Student: The target is a GYD domain-containing protein from Gammaproteobacteria: MAMMFCVGTYSASAMKGFVANPTQDRKEIVKAMSASTGIELIDFQLTRGIFDFVAVVDGSIDQAMAVKIAVGSTGAFDQFHILEAFDITNAATLAQTTLQNYVPPQGK

The starting nanobody, numbered sequentially, is: QVQLQESGGGLVQAGGSLRLSCAASGRISSMGALGWYRQAPGKERELVATIYSNDRTDYADSVRGRFTIARDNAKNTVYLQMNSLNPEDTAVYYCNAMRLGADLVTADYYWGQGTQVTVSS

This is the structural model for those sequences.
């Protein structure tokens, strides 16, 4: 299980839904959806800026991909990205090894 | 179309208990969320408790530890067990159901007519 951040943008069709029902509780709808798919919702916020929402979830990448595929198939989103949290220590350690083996082309 | 009918309200002394029931005309097992709201005189309607399709629950802080939401899919009924009642719990209690659309993004909402709960000191 891993912490993941789902971010994206709503389509014009989804925006019409917000206009048609401006009092909808989007967080409760997302909670209900997460319950039906098995992924745990930690937090959900509608946001201003480059993304329209951020959802913080805990589960497997397969669960998050299933959500992306399911909700993406509805046409409600223009973008949907899954950002998996990671511990940089292992990657940085491997990068040290890569740098140690690197021979730059300057020939001296 | 789903119809919801609350029952079990009434007058109770402080410290007492009541169990509210909500009978549904449609399958509650198909709902994304089932819940109870309440509205006290002069106040806005507020969420009391919610139960989701995976049986996770969420409660308002003012009732946590005292109220328990449950459902019985076979009887098509949602319950609210209210213990340790105090006068601030006096309100009309409404049953609510939310059906997720097939798109998992939209939802329909259904409301009952409400049942009065009055807690005397």
């Amino acid at each position: 299980m891993a912490m993941m951040f789902c971010v994206g943008t709503y389509s014009a069709s989804a925006m019409k839904g917000f206009v048609a029902n401006p009092t909808q509780d989007r967080k409760e709808i997302v909670k209900a959806m997460s319950a039906s798919t098995g992924i745990e919702l930690i937090d959900f916020q509608l946001t201003r800026g480059i993304f329209d929402f951020v959802a913080v979830v805990d589960g497997s990448i397969d669960q998050a991909m299933a959500v992306k595929i399911a909700v993406g198939s509805t046409g409600a989103f223009d973008q949907f990205h899954i950002l998996e949290a990671f511990d940089i220590t292992n990657a940085a350690t491997l990068a040290q090894t890569t740098l140690q083996n690197y021979v730059p082309p300057q020939g001296k | 179309q789903v119809q919801l009918q609350e029952s079990g309200g009434g007058l109770v002394q402080a410290g007492g208990s009541l169990r509210l029931s909500c009978a549904a005309s449609g399958r509650i097992s198909s709902m994304g969320a089932l819940g109870w709201y309440r509205q006290a005189p002069g106040k806005e309607r507020e969420l009391v408790a919610t139960i989701y399709s995976n049986d996770r629950t969420d409660y308002a802080d003012s009732v946590r530890g005292r109220f328990t939401i449950a459902r019985d899919n076979a009887k098509n009924t949602v319950y609210l067990q209210m213990n340790s009642l105090n006068p601030e719990d006096t309100a009309v209690y409404y049953c609510n159901a939310m059906r997720l659309g097939a798109d998992l993004v939209t939802a329909d909402y259904y409301w009952g007519q409400g049942t009065q709960v009055t807690v005397s000191s």

How does it sit?

Tutor: Its CDR2 lies against the target helix carrying Glu28, Lys31, Ala32 and Ala35. CDR3 covers target Ile29 and Met33 and reaches Val71 and Phe77. The structures are models, and all effects on binding are computed estimates, untested by experiment.

Student: Binder Ala107 in CDR3 rests against target Ile29. Is Ala107→Met expected to enhance or reduce affinity?

Tutor: It is expected to reduce it. The mutant has no reliable pose, perhaps because methionine needs more room than this spot offers.

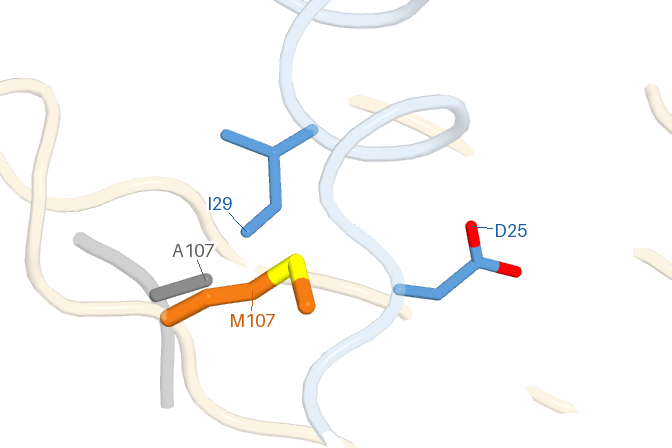
Ala107→Met near target Asp25 and Ile29, with the old side chain gray, the new one orange and target residues blue. Only one of the repeated predictions is pictured each time, with dashes for its possible hydrogen bonds; the text goes by what most predictions agree on, which may be fewer bonds.

Student: Binder Gly32 in CDR1 grazes target Ala32. Tyr52 in CDR2 hydrogen-bonds to target Glu28 and covers Lys31, Ala32 and Ala35, while Leu100 in CDR3 meets target Ala32 and Met33. Does Gly32→Pro/Tyr52→Val/Leu100→Glu weaken binding?

Tutor: Yes, it is predicted to, and the placement becomes uncertain. Losing the ring or putting charge against a nonpolar patch could each contribute.

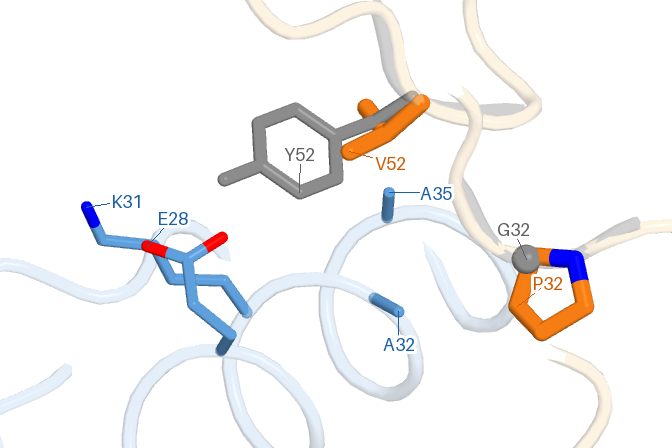
Tyr52→Val and Gly32→Pro, overlaid on the earlier pose, near target Glu28, Lys31, Ala32 and Ala35.

Student: Binder Val105 in CDR3 touches target Ala76 and Phe77, and its backbone hydrogen-bonds to Arg26. With Tyr52 and Leu100 sitting as before, what is your verdict on Tyr52→Arg/Leu100→Phe/Val105→Phe?

Tutor: Unfavourable; predicted binding goes down, with no dependable pose. The rings may crowd the interface, but no replacement can be singled out.

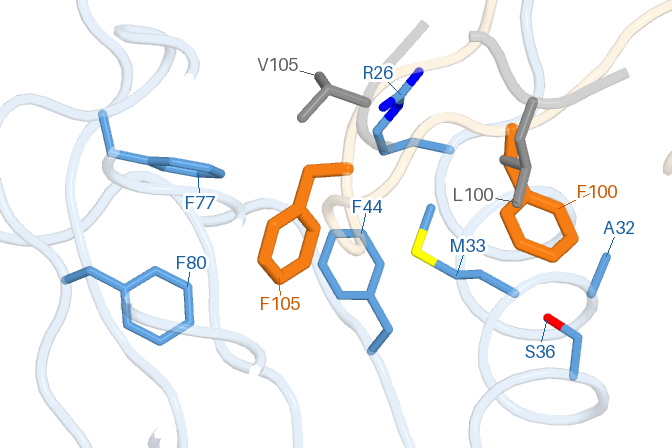
Val105→Phe and Leu100→Phe near target Arg26, Ala32, Met33 and Phe77.

Student: Back at the alanine against target Ile29, does Ala107→Trp leave binding unchanged?

Tutor: No, modelled binding goes down, and the nanobody again finds no clear position. Like methionine, tryptophan is probably too large here.

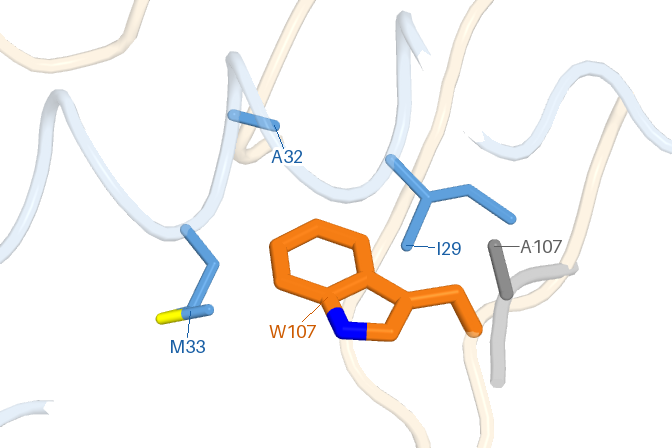
Ala107→Trp near target Ile29, Ala32 and Met33.

Student: Binder Thr50 in CDR2 only brushes target Glu28. Should Thr50→Arg enhance or reduce affinity?

Tutor: It is expected to enhance it, so this mutant becomes the working design. Arg50 forms salt bridges with target Asp25 and Glu28, and binder Val105 gains contact with target Tyr10. Reaching that acidic patch with a long, positive side chain probably outweighs the loss of Tyr52's hydrogen bond.

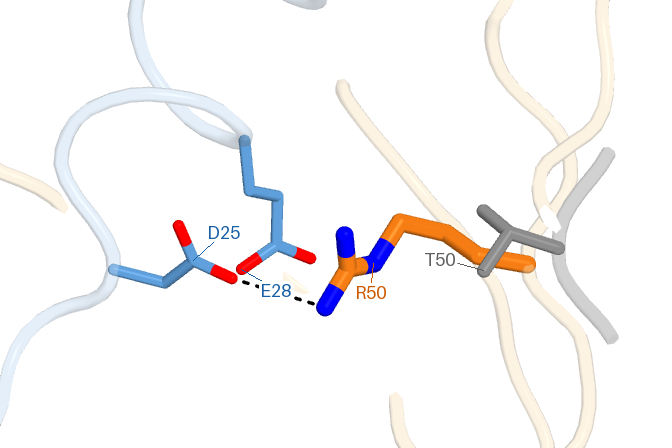
Thr50→Arg beside target Asp25 and Glu28.

Student: Binder Tyr52 now lies against target Glu28, Lys31 and Ala32. In CDR3, Ala102 skims target Thr74, and Leu104 meets Ala70, Val71 and Thr74. Does Tyr52→Phe/Ala102→Asp/Leu104→Ile weaken binding?

Tutor: Yes, according to the prediction. Phe52 and Asp102 keep the old contacts, but Ile104 sits against target Met33 and Val71. Binder Asp103 loses its backbone hydrogen bond to Thr74, and Val105 leaves target Tyr10 and Phe18. CDR3 seems to seat less well, though the responsible replacement is unclear.

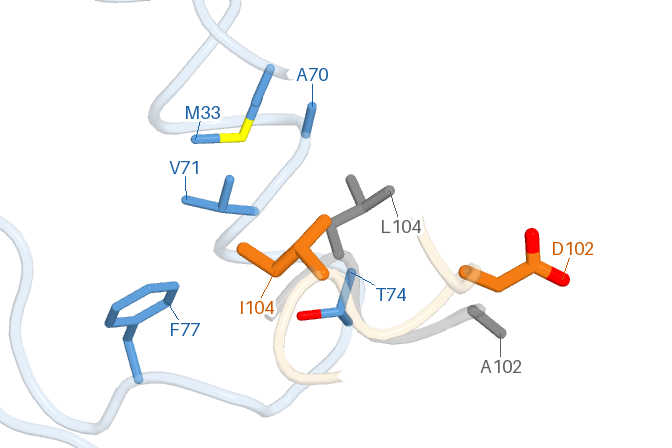
Leu104→Ile and Ala102→Asp near target Met33, Ala70, Val71 and Thr74.

Student: Binder Arg50 pairs with the acidic patch, Tyr52 covers the helix and Ala107 touches target Ile29. How do you judge Arg50→Tyr/Tyr52→Arg/Ala107→Val?

Tutor: Very unfavourable; predicted binding falls sharply, and no trustworthy pose emerges. Tyrosine cannot make Arg50's salt bridges, but the other replacements may hurt too.

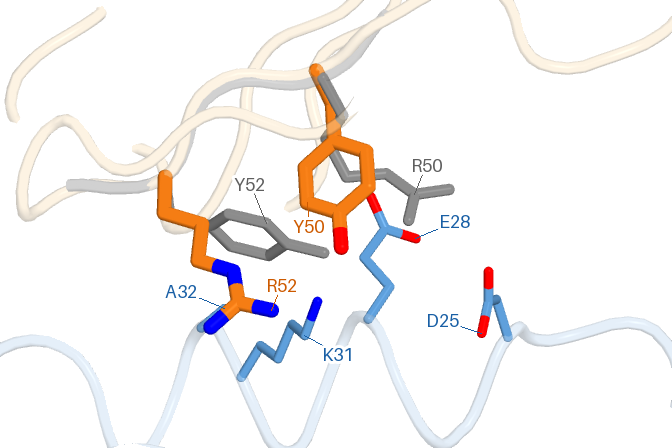
Tyr52→Arg and Arg50→Tyr, overlaid on the earlier pose, near target Asp25, Glu28, Lys31 and Ala32.

Student: Binder Gly32 grazes target Ala32, Thr57 in CDR2 has no lasting contact, and Met98 in CDR3 lies against target Glu28 and Ile29. Does Gly32→Ala/Thr57→Ala/Met98→Glu leave binding unchanged?

Tutor: No, computed binding drops steeply, and the pose is unresolved. Glu98 would put negative charge beside Glu28, a plausible cause that this mutant does not isolate.

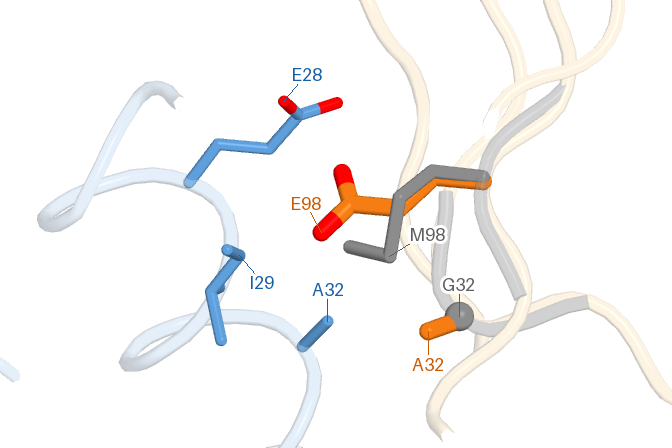
Met98→Glu and Gly32→Ala, overlaid on the earlier pose, near target Glu28, Ile29 and Ala32.

Student: Binder Thr106 in CDR3 touches target Gly17. Is Thr106→Asn expected to raise or lower affinity?

Tutor: It is expected to raise it greatly, and the working design takes it on. Asn106 keeps the Gly17 contact and hydrogen-bonds to target Arg26 and the backbone of Ala14. Binder Ala107 adds a backbone hydrogen bond to target Gln24. An amide can both donate and accept, which likely lets it anchor the loop.

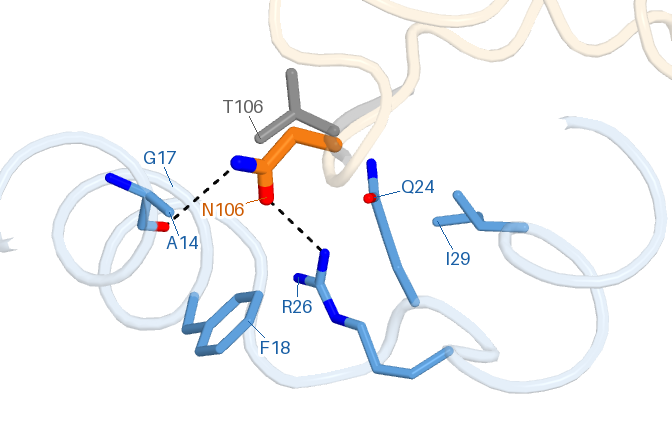
Thr106→Asn among target Ala14, Gly17, Gln24 and Arg26.

Student: Binder Tyr52 still covers target Glu28, Lys31 and Ala32. Does Tyr52→Glu weaken binding?

Tutor: Yes, the predicted loss is large. Glu52 scarcely reaches target Lys31 and Ala35, and binder Arg50 ends up near the similarly charged Lys31. The ring's broad packing probably matters, and acidic Glu28 may repel the newcomer.

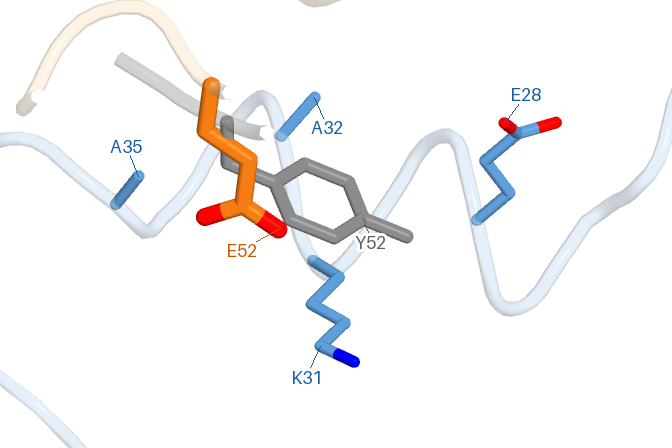
Tyr52→Glu near target Glu28, Lys31, Ala32 and Ala35.

Student: Binder Ser29 in CDR1 has no stable contact, and Arg56 in CDR2 brushes target Gly38, Ile39 and Glu40. Tyr109 in CDR3 touches target Gln24 and hydrogen-bonds to Glu28. What is the verdict on Ser29→Ala/Arg56→Lys/Tyr109→Phe?

Tutor: Favourable; modelled binding goes up, and all three enter the working design. Ala29 and Lys56 make no persistent contact, while Phe109 rests against target Gln24 and Ile29. Binder Tyr52 regains its hydrogen bond to Glu28, although Asp58 now sits near that like charge. Removing Tyr109's hydroxyl may free Glu28 for Tyr52, but the credit belongs to the set.

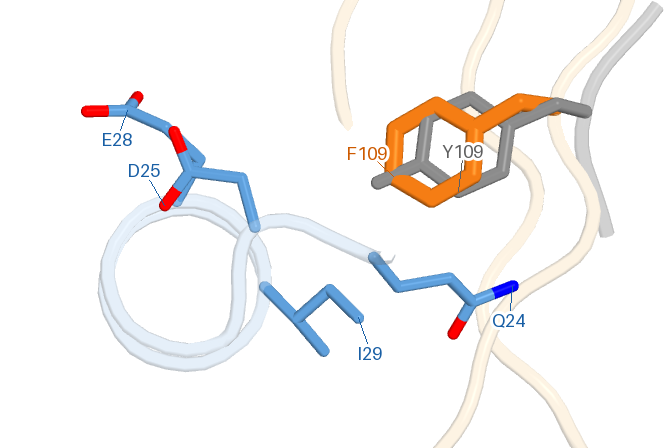
Tyr109→Phe near target Gln24, Asp25, Glu28 and Ile29.

Student: In CDR1, Ile28 and Ser30 have no regular target contact, and Gly32 grazes target Ala32. Does Ile28→Leu/Ser30→Asp/Gly32→Ala leave binding unchanged?

Tutor: Yes, predicted binding is about the same, so the working design stays. The new alanine touches target Ala32 while binder Leu100 loses that contact, possibly an even trade.

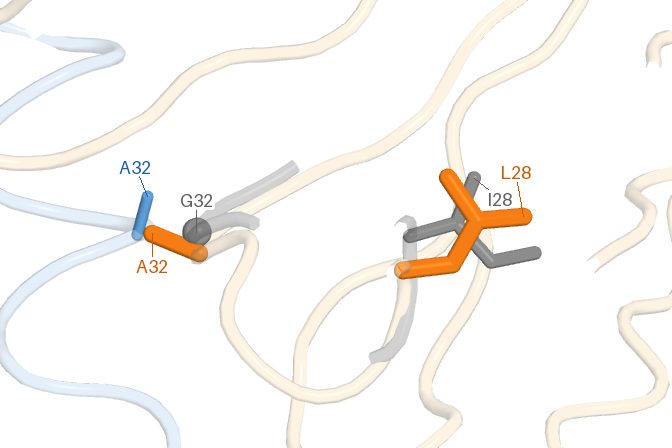
Gly32→Ala and Ile28→Leu, with target Ala32.

Student: Binder Asp55 in CDR2, like Ser30, has no sustained contact, and Gly32 still skims the helix. Should Ser30→Asp/Gly32→Ala/Asp55→Gly enhance or reduce affinity?

Tutor: It is expected to do neither. The alanine again takes over Leu100's contact with target Ala32, and the other replacements stay off the interface.

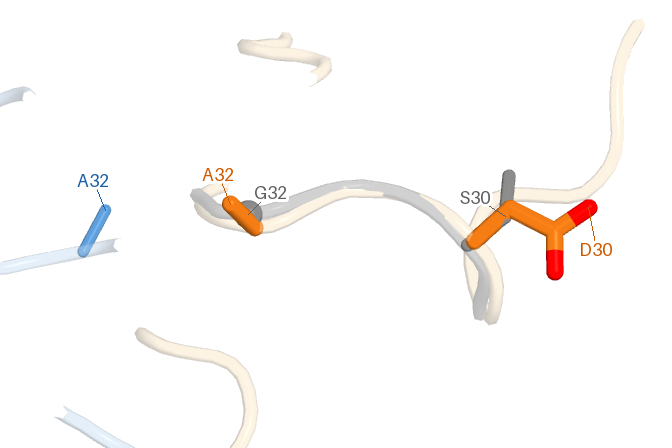
Gly32→Ala and Ser30→Asp, with target Ala32.

Student: Binder Gly101 in CDR3 makes no consistent contact. Does Gly101→Leu weaken binding?

Tutor: No, binding looks unaffected in the model. Leucine finds no partner either, so its nonpolar surface apparently goes unused.

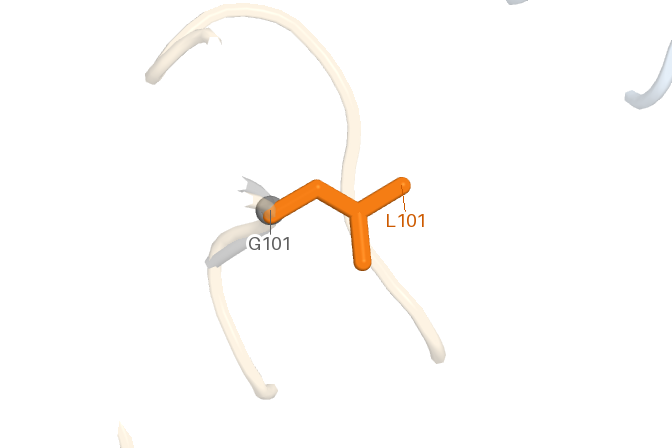
Gly101→Leu, with no target residue close enough to draw.

Student: Binder Ile28 sits off the interface. What is your verdict on Ile28→Leu alone?

Tutor: Neutral; predicted binding is flat. Leucine also stays clear of the target, as seems natural for so conservative a swap.

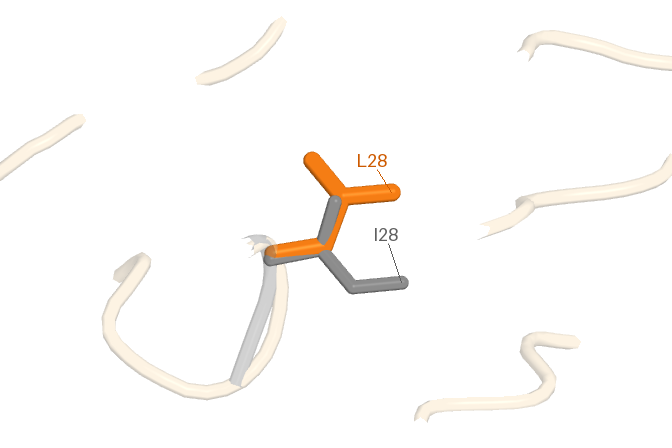
Ile28→Leu, with no target residue near enough to show.

Student: Binder Leu100 lies against target Ala32 and Met33. Does Leu100→Val leave binding unchanged?

Tutor: No, computed binding goes down. Valine touches the same residues, but binder Asn54 loses its hydrogen bond to target Ala35's backbone, and Val105 loses its backbone bond to Arg26. The shorter, branched side chain may shift how the loops settle.

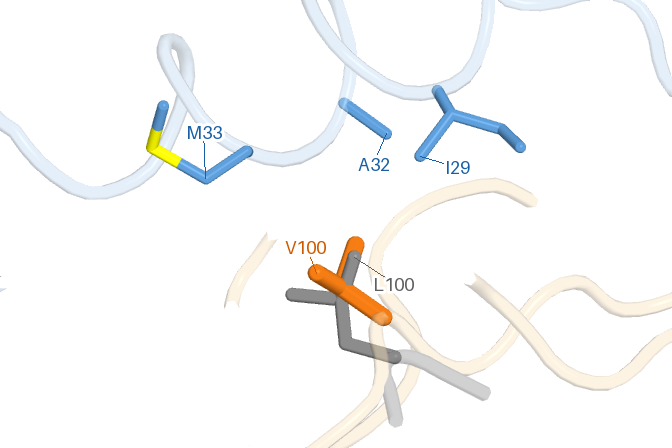
Leu100→Val near target Ile29, Ala32 and Met33.

Student: Which design comes out best?

Tutor: The one carrying Ser29→Ala/Thr50→Arg/Arg56→Lys/Thr106→Asn/Tyr109→Phe. It is predicted to bind far better than the start, with a confidently modelled interface: QVQLQESGGGLVQAGGSLRLSCAASGRIASMGALGWYRQAPGKERELVARIYSNDKTDYADSVRGRFTIARDNAKNTVYLQMNSLNPEDTAVYYCNAMRLGADLVNADFYWGQGTQVTVSS

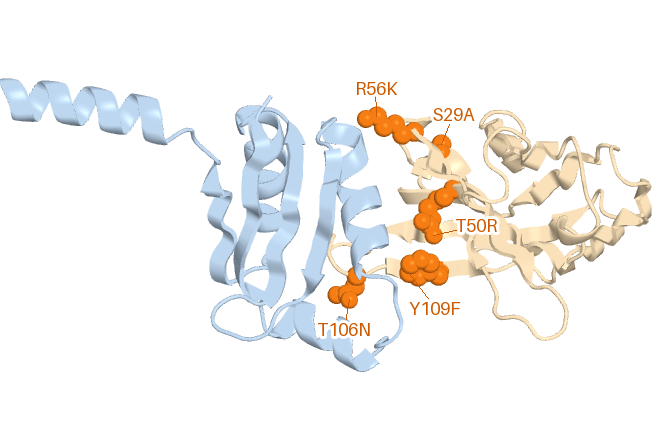
The final complex, with the target pale blue, the binder pale orange and the side chains that differ from the start as orange spheres.

Student: What does this target want from a binder?

Tutor: The predictions favor CDR2 with positive Arg50 against target Glu28 and the Tyr52 ring across the same helix, supported by Asn54 at Ala35 and Asp58 at Lys31. In CDR3 they favor nonpolar Met98, Leu100, Leu104 and Val105 over target Ile29, Met33, Val71 and Phe77. They also favor the Asn106 amide linking target Ala14 and Arg26, with small Ala107 and aromatic Phe109 beside Ile29.

They argue against bulk at binder position 107, valine at 100 and glutamate at 52, and less certainly against glutamate at 98. Replacements away from the interface generally offer little predicted gain.